Mutating a minibinder against a DUF6699 domain-containing protein

The target, a DUF6699 domain-containing protein from Strophariaceae: MTELIINPLLAYSQHDLAPQSLGGPFPCPIVWDMRRPTEYVHYIGSGQPLTFADLAQLATQPLRESLEITCGFFPGDWPIKITRPAGITVTDVLEAICASMLRRISHAEWNALSEREQGRIKKEFDARWQAADDGGECRQNGVLRKDCLLQHTLFGGLSVYPGMQDKLILSVRRAR

The starting binder, 65 residues long: MVENLKKLLNELGEPAIKSGTDAKSFKNLLKPQLNQLDDFDEDDKAAVKKLMKKLIKELEKKEAQ

Folding the sequences together gives this model.
């Protein structure tokens, strides 16, 4: 059975767990604030955006037509499910994460948060609508999943669930 | 927030113990999850660290067999 290999553009690098790279700036080759559109994904070294050819690469080897991504940092049960009959690409993964982060949180999800968590997320929400050109509309539309990232807004790479061939773990990183 | 991280750790730990994943590989898998703890309060951090230590001890015990 072939082990699932994540495209290096998306993979959390275990080499960054070496002494010189512990918690370092290069756990994966891309920098992306997941609150922003996927056009803002760029290479960490060059700062250049990903090319069309990069984005068209398969997300995994062997290819998968269905993947599920989970993240332990999310305050809710928010599996990111991706289906692509021709094989899931790097673009499909990035777009699926982005689309998930733009969803509103439910009243039930909000009410399940502690007052402390609600306060921290509200601070992120307030900063977002106060900075928006359409701030009044943003405020009325409410809290989005991306507001729940707090300071951990950067894509941190994907890992494989041990023994699973269709389930990945998303890690997130502090922006500063 | 801590509850979903604890759920993830258990979901990773149970198959790893059954499949015989070595403790070093499991620690490496957990490292990025631990880097996310800065936003948790001290009680939640302690709970996560306690769960992680339990899972690692189970893996190390199985490796010693």

The site included a target loop running from C71 to D77, strands bearing S159, V160 and I169 to V172, and the loop residues Y161 and P162. Target Y12, H152, R116, R120 and R174 also bordered it. The binder's first helix lay against target G72, Y161 and I169, its second reached Y12 and V172, and the loop that followed faced the arginines.

All structures and changes in binding described here were computed, and none was measured. Each candidate was made from the current lead, the best design up to that point, and compared with it.

Candidate 1. Taken alone, N4F gave a variant predicted to bind less tightly than the current lead. In the binder's first helix, N4 had hydrogen-bonded to the backbone of target F74, P75 and G76. Phenylalanine cannot make such bonds with its side chain, and it could not be placed with confidence in this background, so the structural cause remained uncertain.

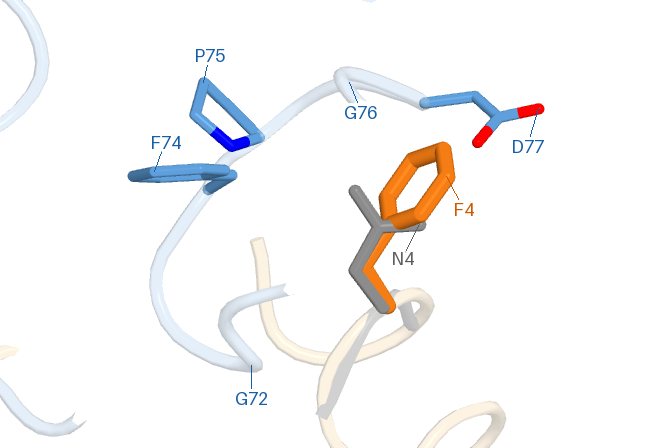
N4F beside target G72 and F74 to D77, with the old side chain gray, the new one orange and target residues blue. These views use one predicted model apiece and draw its polar contacts as dashes; a bond that most other predictions lack is treated as absent in the text.

Candidate 2. In this binder, P15A, P32I and D41E together greatly boosted predicted binding. In the first helix, P15 had only grazed target P162, whereas A15 packed against Y161 and P162. In the second, I32 kept the proline's contact with target Y12. The longer loop residue E41 formed a salt bridge with target R116, which D41 had hardly reached. Binder N35 also gained a hydrogen bond to target Y12, although binder L8 lost packing.

Proline lacks the backbone NH that helices use, so removing both may have steadied them, but no mutation could be credited individually. All three were carried forward.

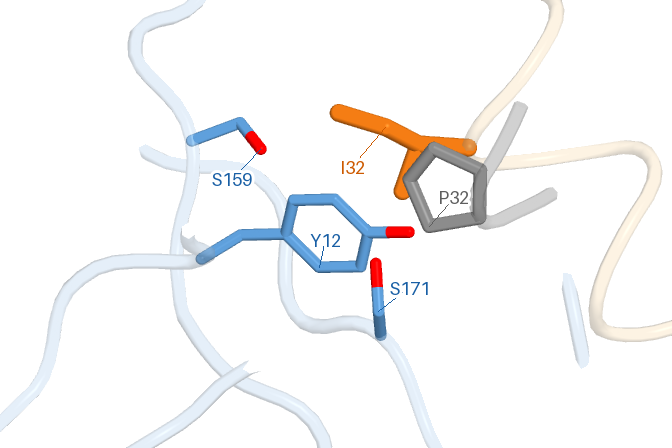
P32I with target Y12, S159 and S171.

Candidate 3. Following E11R, L29M and Q33R, computed affinity fell far below that of the current lead. Position 11 stayed at the fringe of the interface. In the second helix, R33 gained packing on target I169 and a hydrogen bond to S171, but M29 kept only P162 of the leucine's partners and let go of I169. Binder L12 and A15 lost packing too. Disruption of this hydrophobic patch may have outweighed the gains.

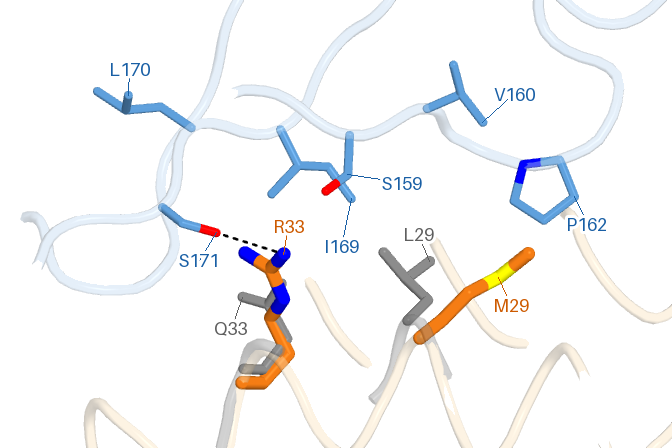
L29M and Q33R with target S159, V160, P162 and I169 to S171.

Candidate 4. I32L was flagged as probably looser in predicted binding than the current lead. Both side chains packed on target Y12, but binder N35 lost its hydrogen bond to that tyrosine. Leucine branches one carbon farther from the backbone than isoleucine, so the result suggested that shape mattered here as well as hydrophobicity.

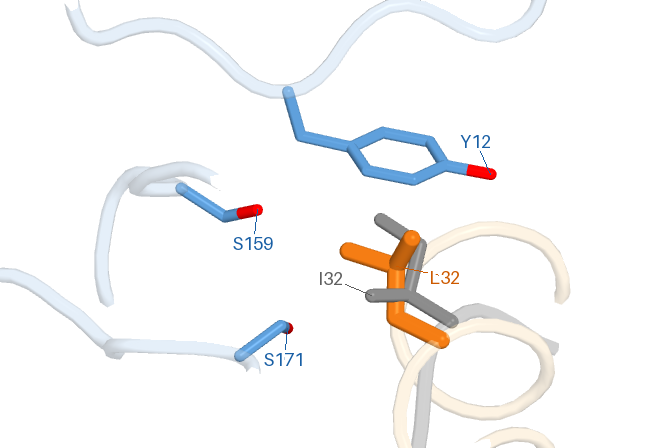
I32L with target Y12, S159 and S171.

Candidate 5. Relative to the current lead, Q36Y, D39K and E41V made a poorer binder in the prediction. Y36, in the second helix, kept the glutamine's hydrogen bond to the backbone of target V172 and added one to that of L170. In the loop, K39 found target F73 but gave up the aspartate's salt bridge with R174, while V41 lost the bridge with R116. Trading acids for a lysine and a valine beside arginines plausibly hurt, although binder D38 took over the pairing with R174 and no mutation was isolated.

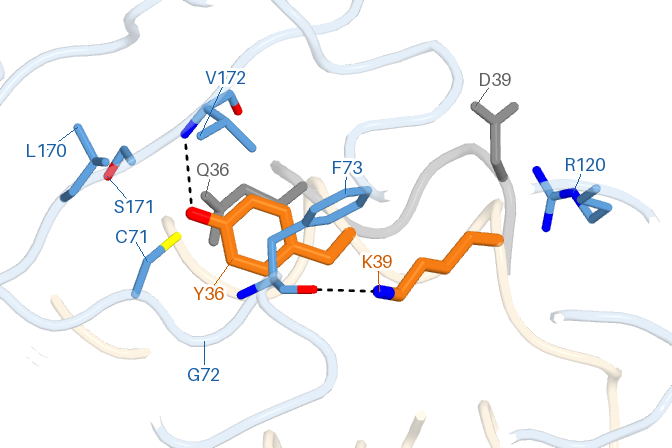
Q36Y and D39K with target C71 to F73, R120 and L170 to V172.

Candidate 6. The L5S, L29Y and I32L variant was set against the current lead, and its modelled binding was far inferior. S5 replaced the leucine's packing on target G72 with a hydrogen bond to its backbone. The bulkier Y29 lost target P162 and only brushed I169, while L32 stayed on Y12. I32L had already been unfavorable alone, and the lost leucine packing at 5 and 29 may have added to the cost.

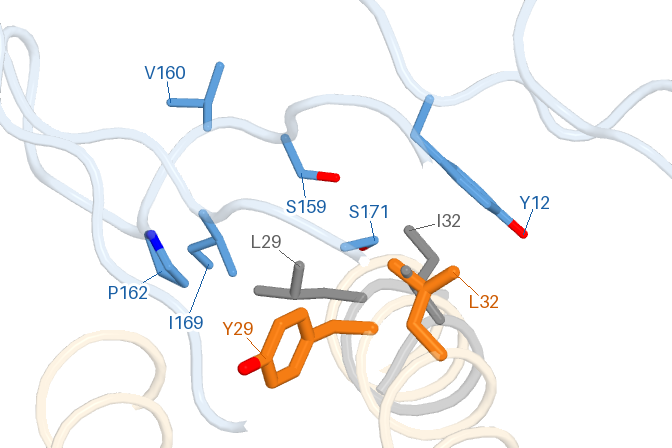
L29Y and I32L with target Y12, S159, V160, P162, I169 and S171.

Candidate 7. On its own, E41S gave a variant expected to bind about as tightly as the current lead. The short serine had no lasting contact with the target, so the salt bridge with R116 disappeared. That pair apparently contributed little, as is common when water competes for charges at an interface's edge. The lead kept E41.

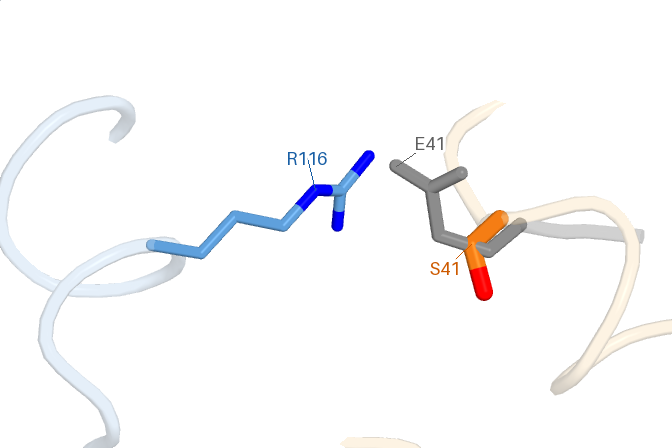
E41S with target R116.

Candidate 8. In this binder, N4F boosted predicted binding. The asparagine's hydrogen bonds to the backbone of target F74 and G76 gave way to packing of the ring against G72, G76 and D77. Glycines leave the backbone exposed, offering a surface on which a flat ring can rest. Binder Q36 also gained a hydrogen bond from its backbone to target H152.

The same mutation had lost ground in candidate 1, so its value evidently depended on the background, which now held A15, I32 and E41. F4 joined the current lead.

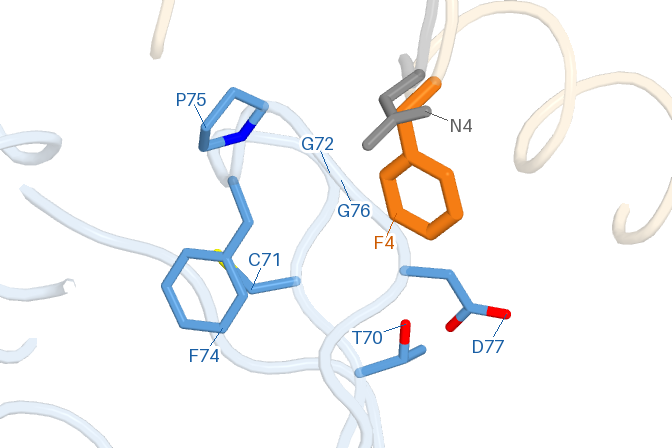
N4F with target T70 to G72 and F74 to D77.

Candidate 9. With the current lead as reference, predicted affinity dropped steeply after M1R, F4L and L5W. At the binder's N-terminus, R1 made a salt bridge with target E117 but lost the methionine's packing on L150. L4 rested on target P75 instead of the ring's G72, G76 and D77. W5 reached target F73, while binder F40 lost its hold there. New polar contacts apparently failed to repay the lost packing, though the blame could not be divided.

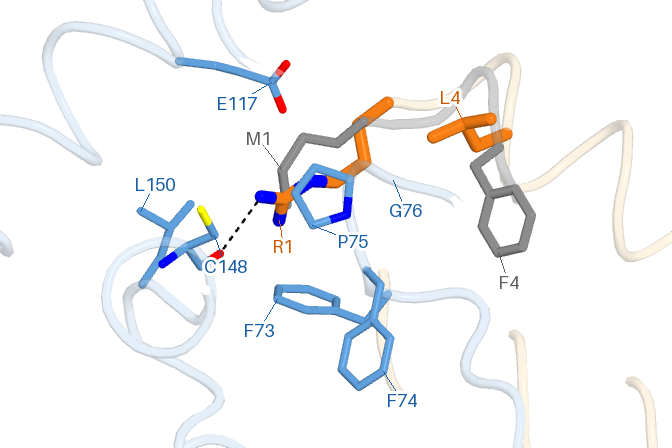
M1R and F4L with target F73 to G76, E117, C148 and L150.

Candidate 10. L5M, E11D and I17V, all in the first helix, were flagged as probably indistinguishable from the current lead in computed binding. M5 retained packing on target G72 and extended to F73. Position 11 still only skimmed target Y161, and position 17 had no stable contact before or after. Conservative changes seemed to be tolerated at these places, and the lead was unchanged.

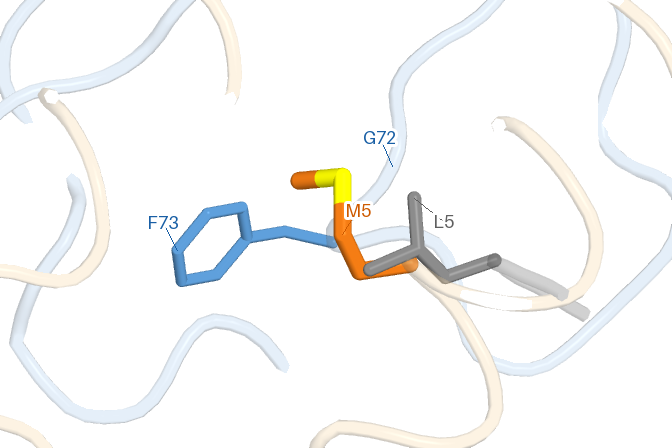
L5M with target G72 and F73.

Candidate 11. Relative to the current lead, L12K was predicted to make a much poorer binder. From the first helix, L12 had packed against target Y161, P162 and I169. The lysine had no reliable modelled position, but a charge would be expected to suit this hydrophobic patch badly, since burying it means stripping away water.

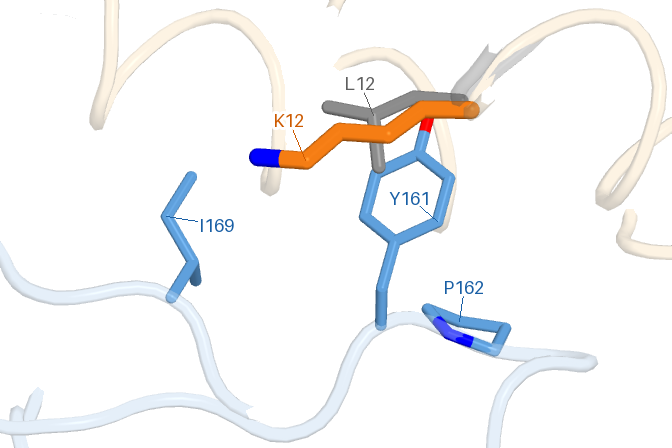
L12K with target Y161, P162 and I169.

Candidate 12. When A15G was set against the current lead, its computed binding was markedly inferior. The alanine's methyl group had packed on target Y161 and P162, whereas glycine only grazed P162 and G163. Binder L12 lost P162 as well, and a new salt bridge between binder K7 and target D77 did not compensate. Glycine probably both left a gap and loosened the helix.

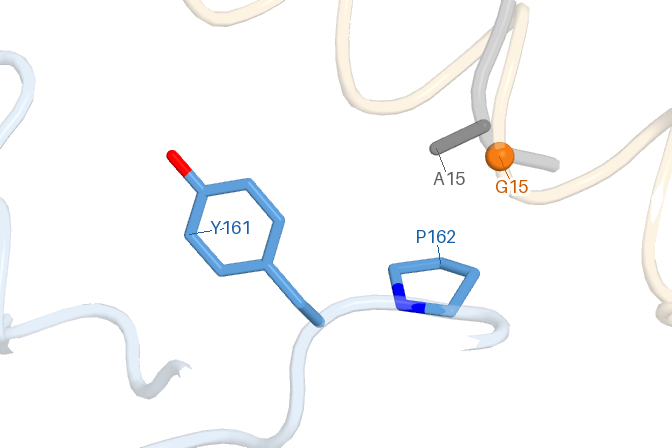
A15G with target Y161 and P162.

Candidate 13. Taken alone, Q36H was predicted to bind far less tightly than the current lead. Histidine kept the packing and hydrogen bond with target V172 and gained F73, but lost packing on S171. The backbone hydrogen bond to target H152 passed to binder N35. A rigid ring may fit this spot less well than flexible glutamine, as with Y36 earlier, though these shifts did not explain so large a drop.

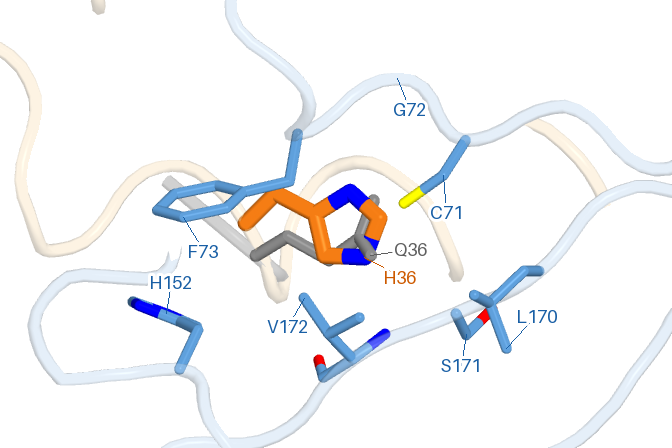
Q36H with target C71 to F73, H152 and L170 to V172.

Candidate 14. In this binder, L8S sharply reduced modelled binding. L8, in the first helix, had touched target T70, C71, G72 and Y161 only lightly, and serine merely brushed G72. Such faint contacts hardly accounted for the outcome. Leucine may have been excluding water or supporting the binder's own fold.

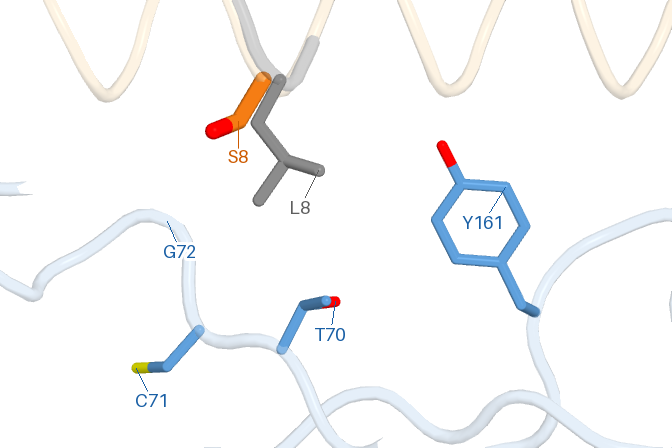
L8S with target T70 to G72 and Y161.

Candidate 15. Following L8N, predicted affinity was much lower than that of the current lead. Asparagine, closer to leucine in size, kept light contact with target C71, G72 and Y161, while binder Q36 lost its backbone hydrogen bond to target H152. Together with the serine result, this suggested that position 8 needed hydrophobicity or helix-forming ability, both of which leucine supplies.

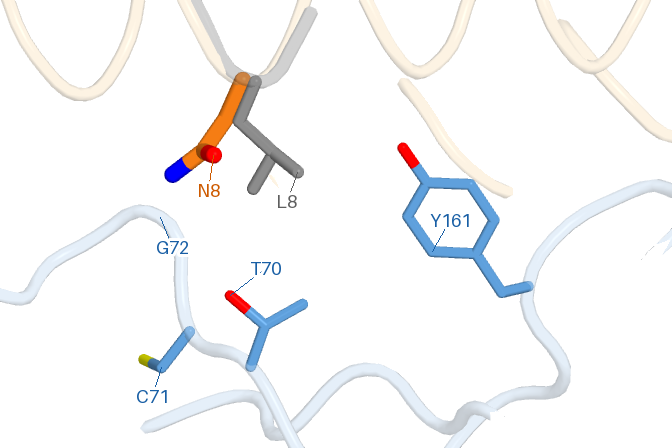
L8N with target T70 to G72 and Y161.

Candidate 16. I32L, now alongside F4, was flagged as probably far looser than the current lead in predicted binding. Leucine kept target Y12 and added S171, and binder K7 and D39 gained salt bridges with target D77 and R120, respectively. Binder Q36 lost its backbone hydrogen bond to target H152. The contacts did not explain the size of the loss, but isoleucine had now been preferred in both backgrounds.

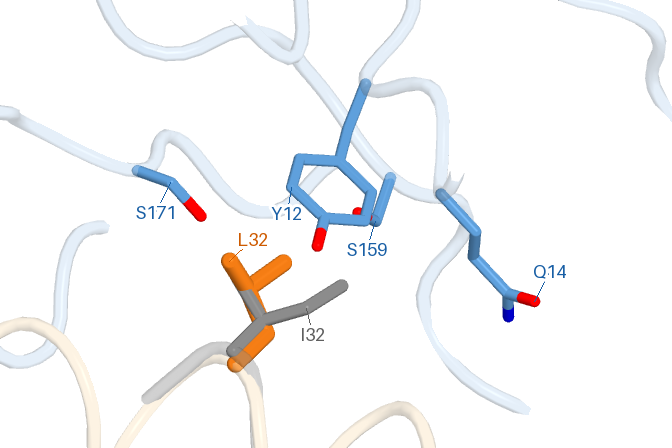
I32L with target Y12, Q14, S159 and S171.

The best design overall was candidate 8, carrying N4F, P15A, P32I and D41E. Its interface was modelled with confidence, and it was predicted to bind far better than the starting binder.

Its sequence: MVEFLKKLLNELGEAAIKSGTDAKSFKNLLKIQLNQLDDFEEDDKAAVKKLMKKLIKELEKKEAQ

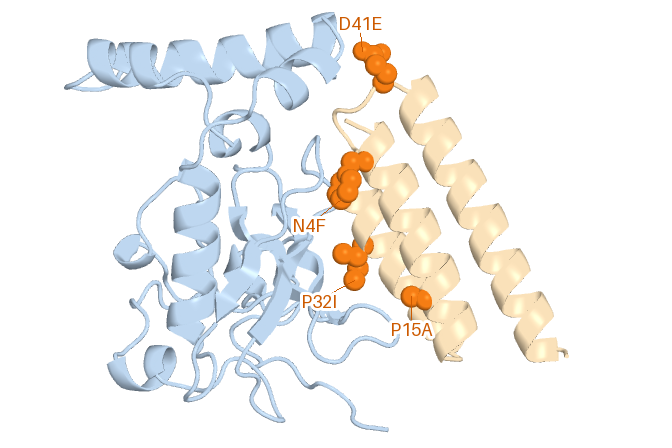
The whole final complex, with the target pale blue, the binder pale orange and side chains that differ from the start as orange spheres.

For this target, the predictions favored close hydrophobic packing on Y161, P162 and I169, supplied by binder L12, A15 and, on less direct evidence, L29. They also favored isoleucine at binder position 32 against target Y12, glutamine at 36 against S171 and V172, and leucine at 8 despite its light contacts. Phenylalanine at 4 suited the target's glycine-containing loop once A15, I32 and E41 were present. Binder M1 and D39, facing target L150 and R174 respectively, appeared worth keeping, though neither was changed alone. Position 41 accepted serine, and positions 5, 11 and 17 accepted conservative changes together.

The predictions argued against a charge at binder position 12, glycine at 15, polar residues at 8, leucine at 32 and a ring at 36. Added salt bridges and hydrogen bonds did not reliably improve computed binding, particularly when hydrophobic packing was lost along the way.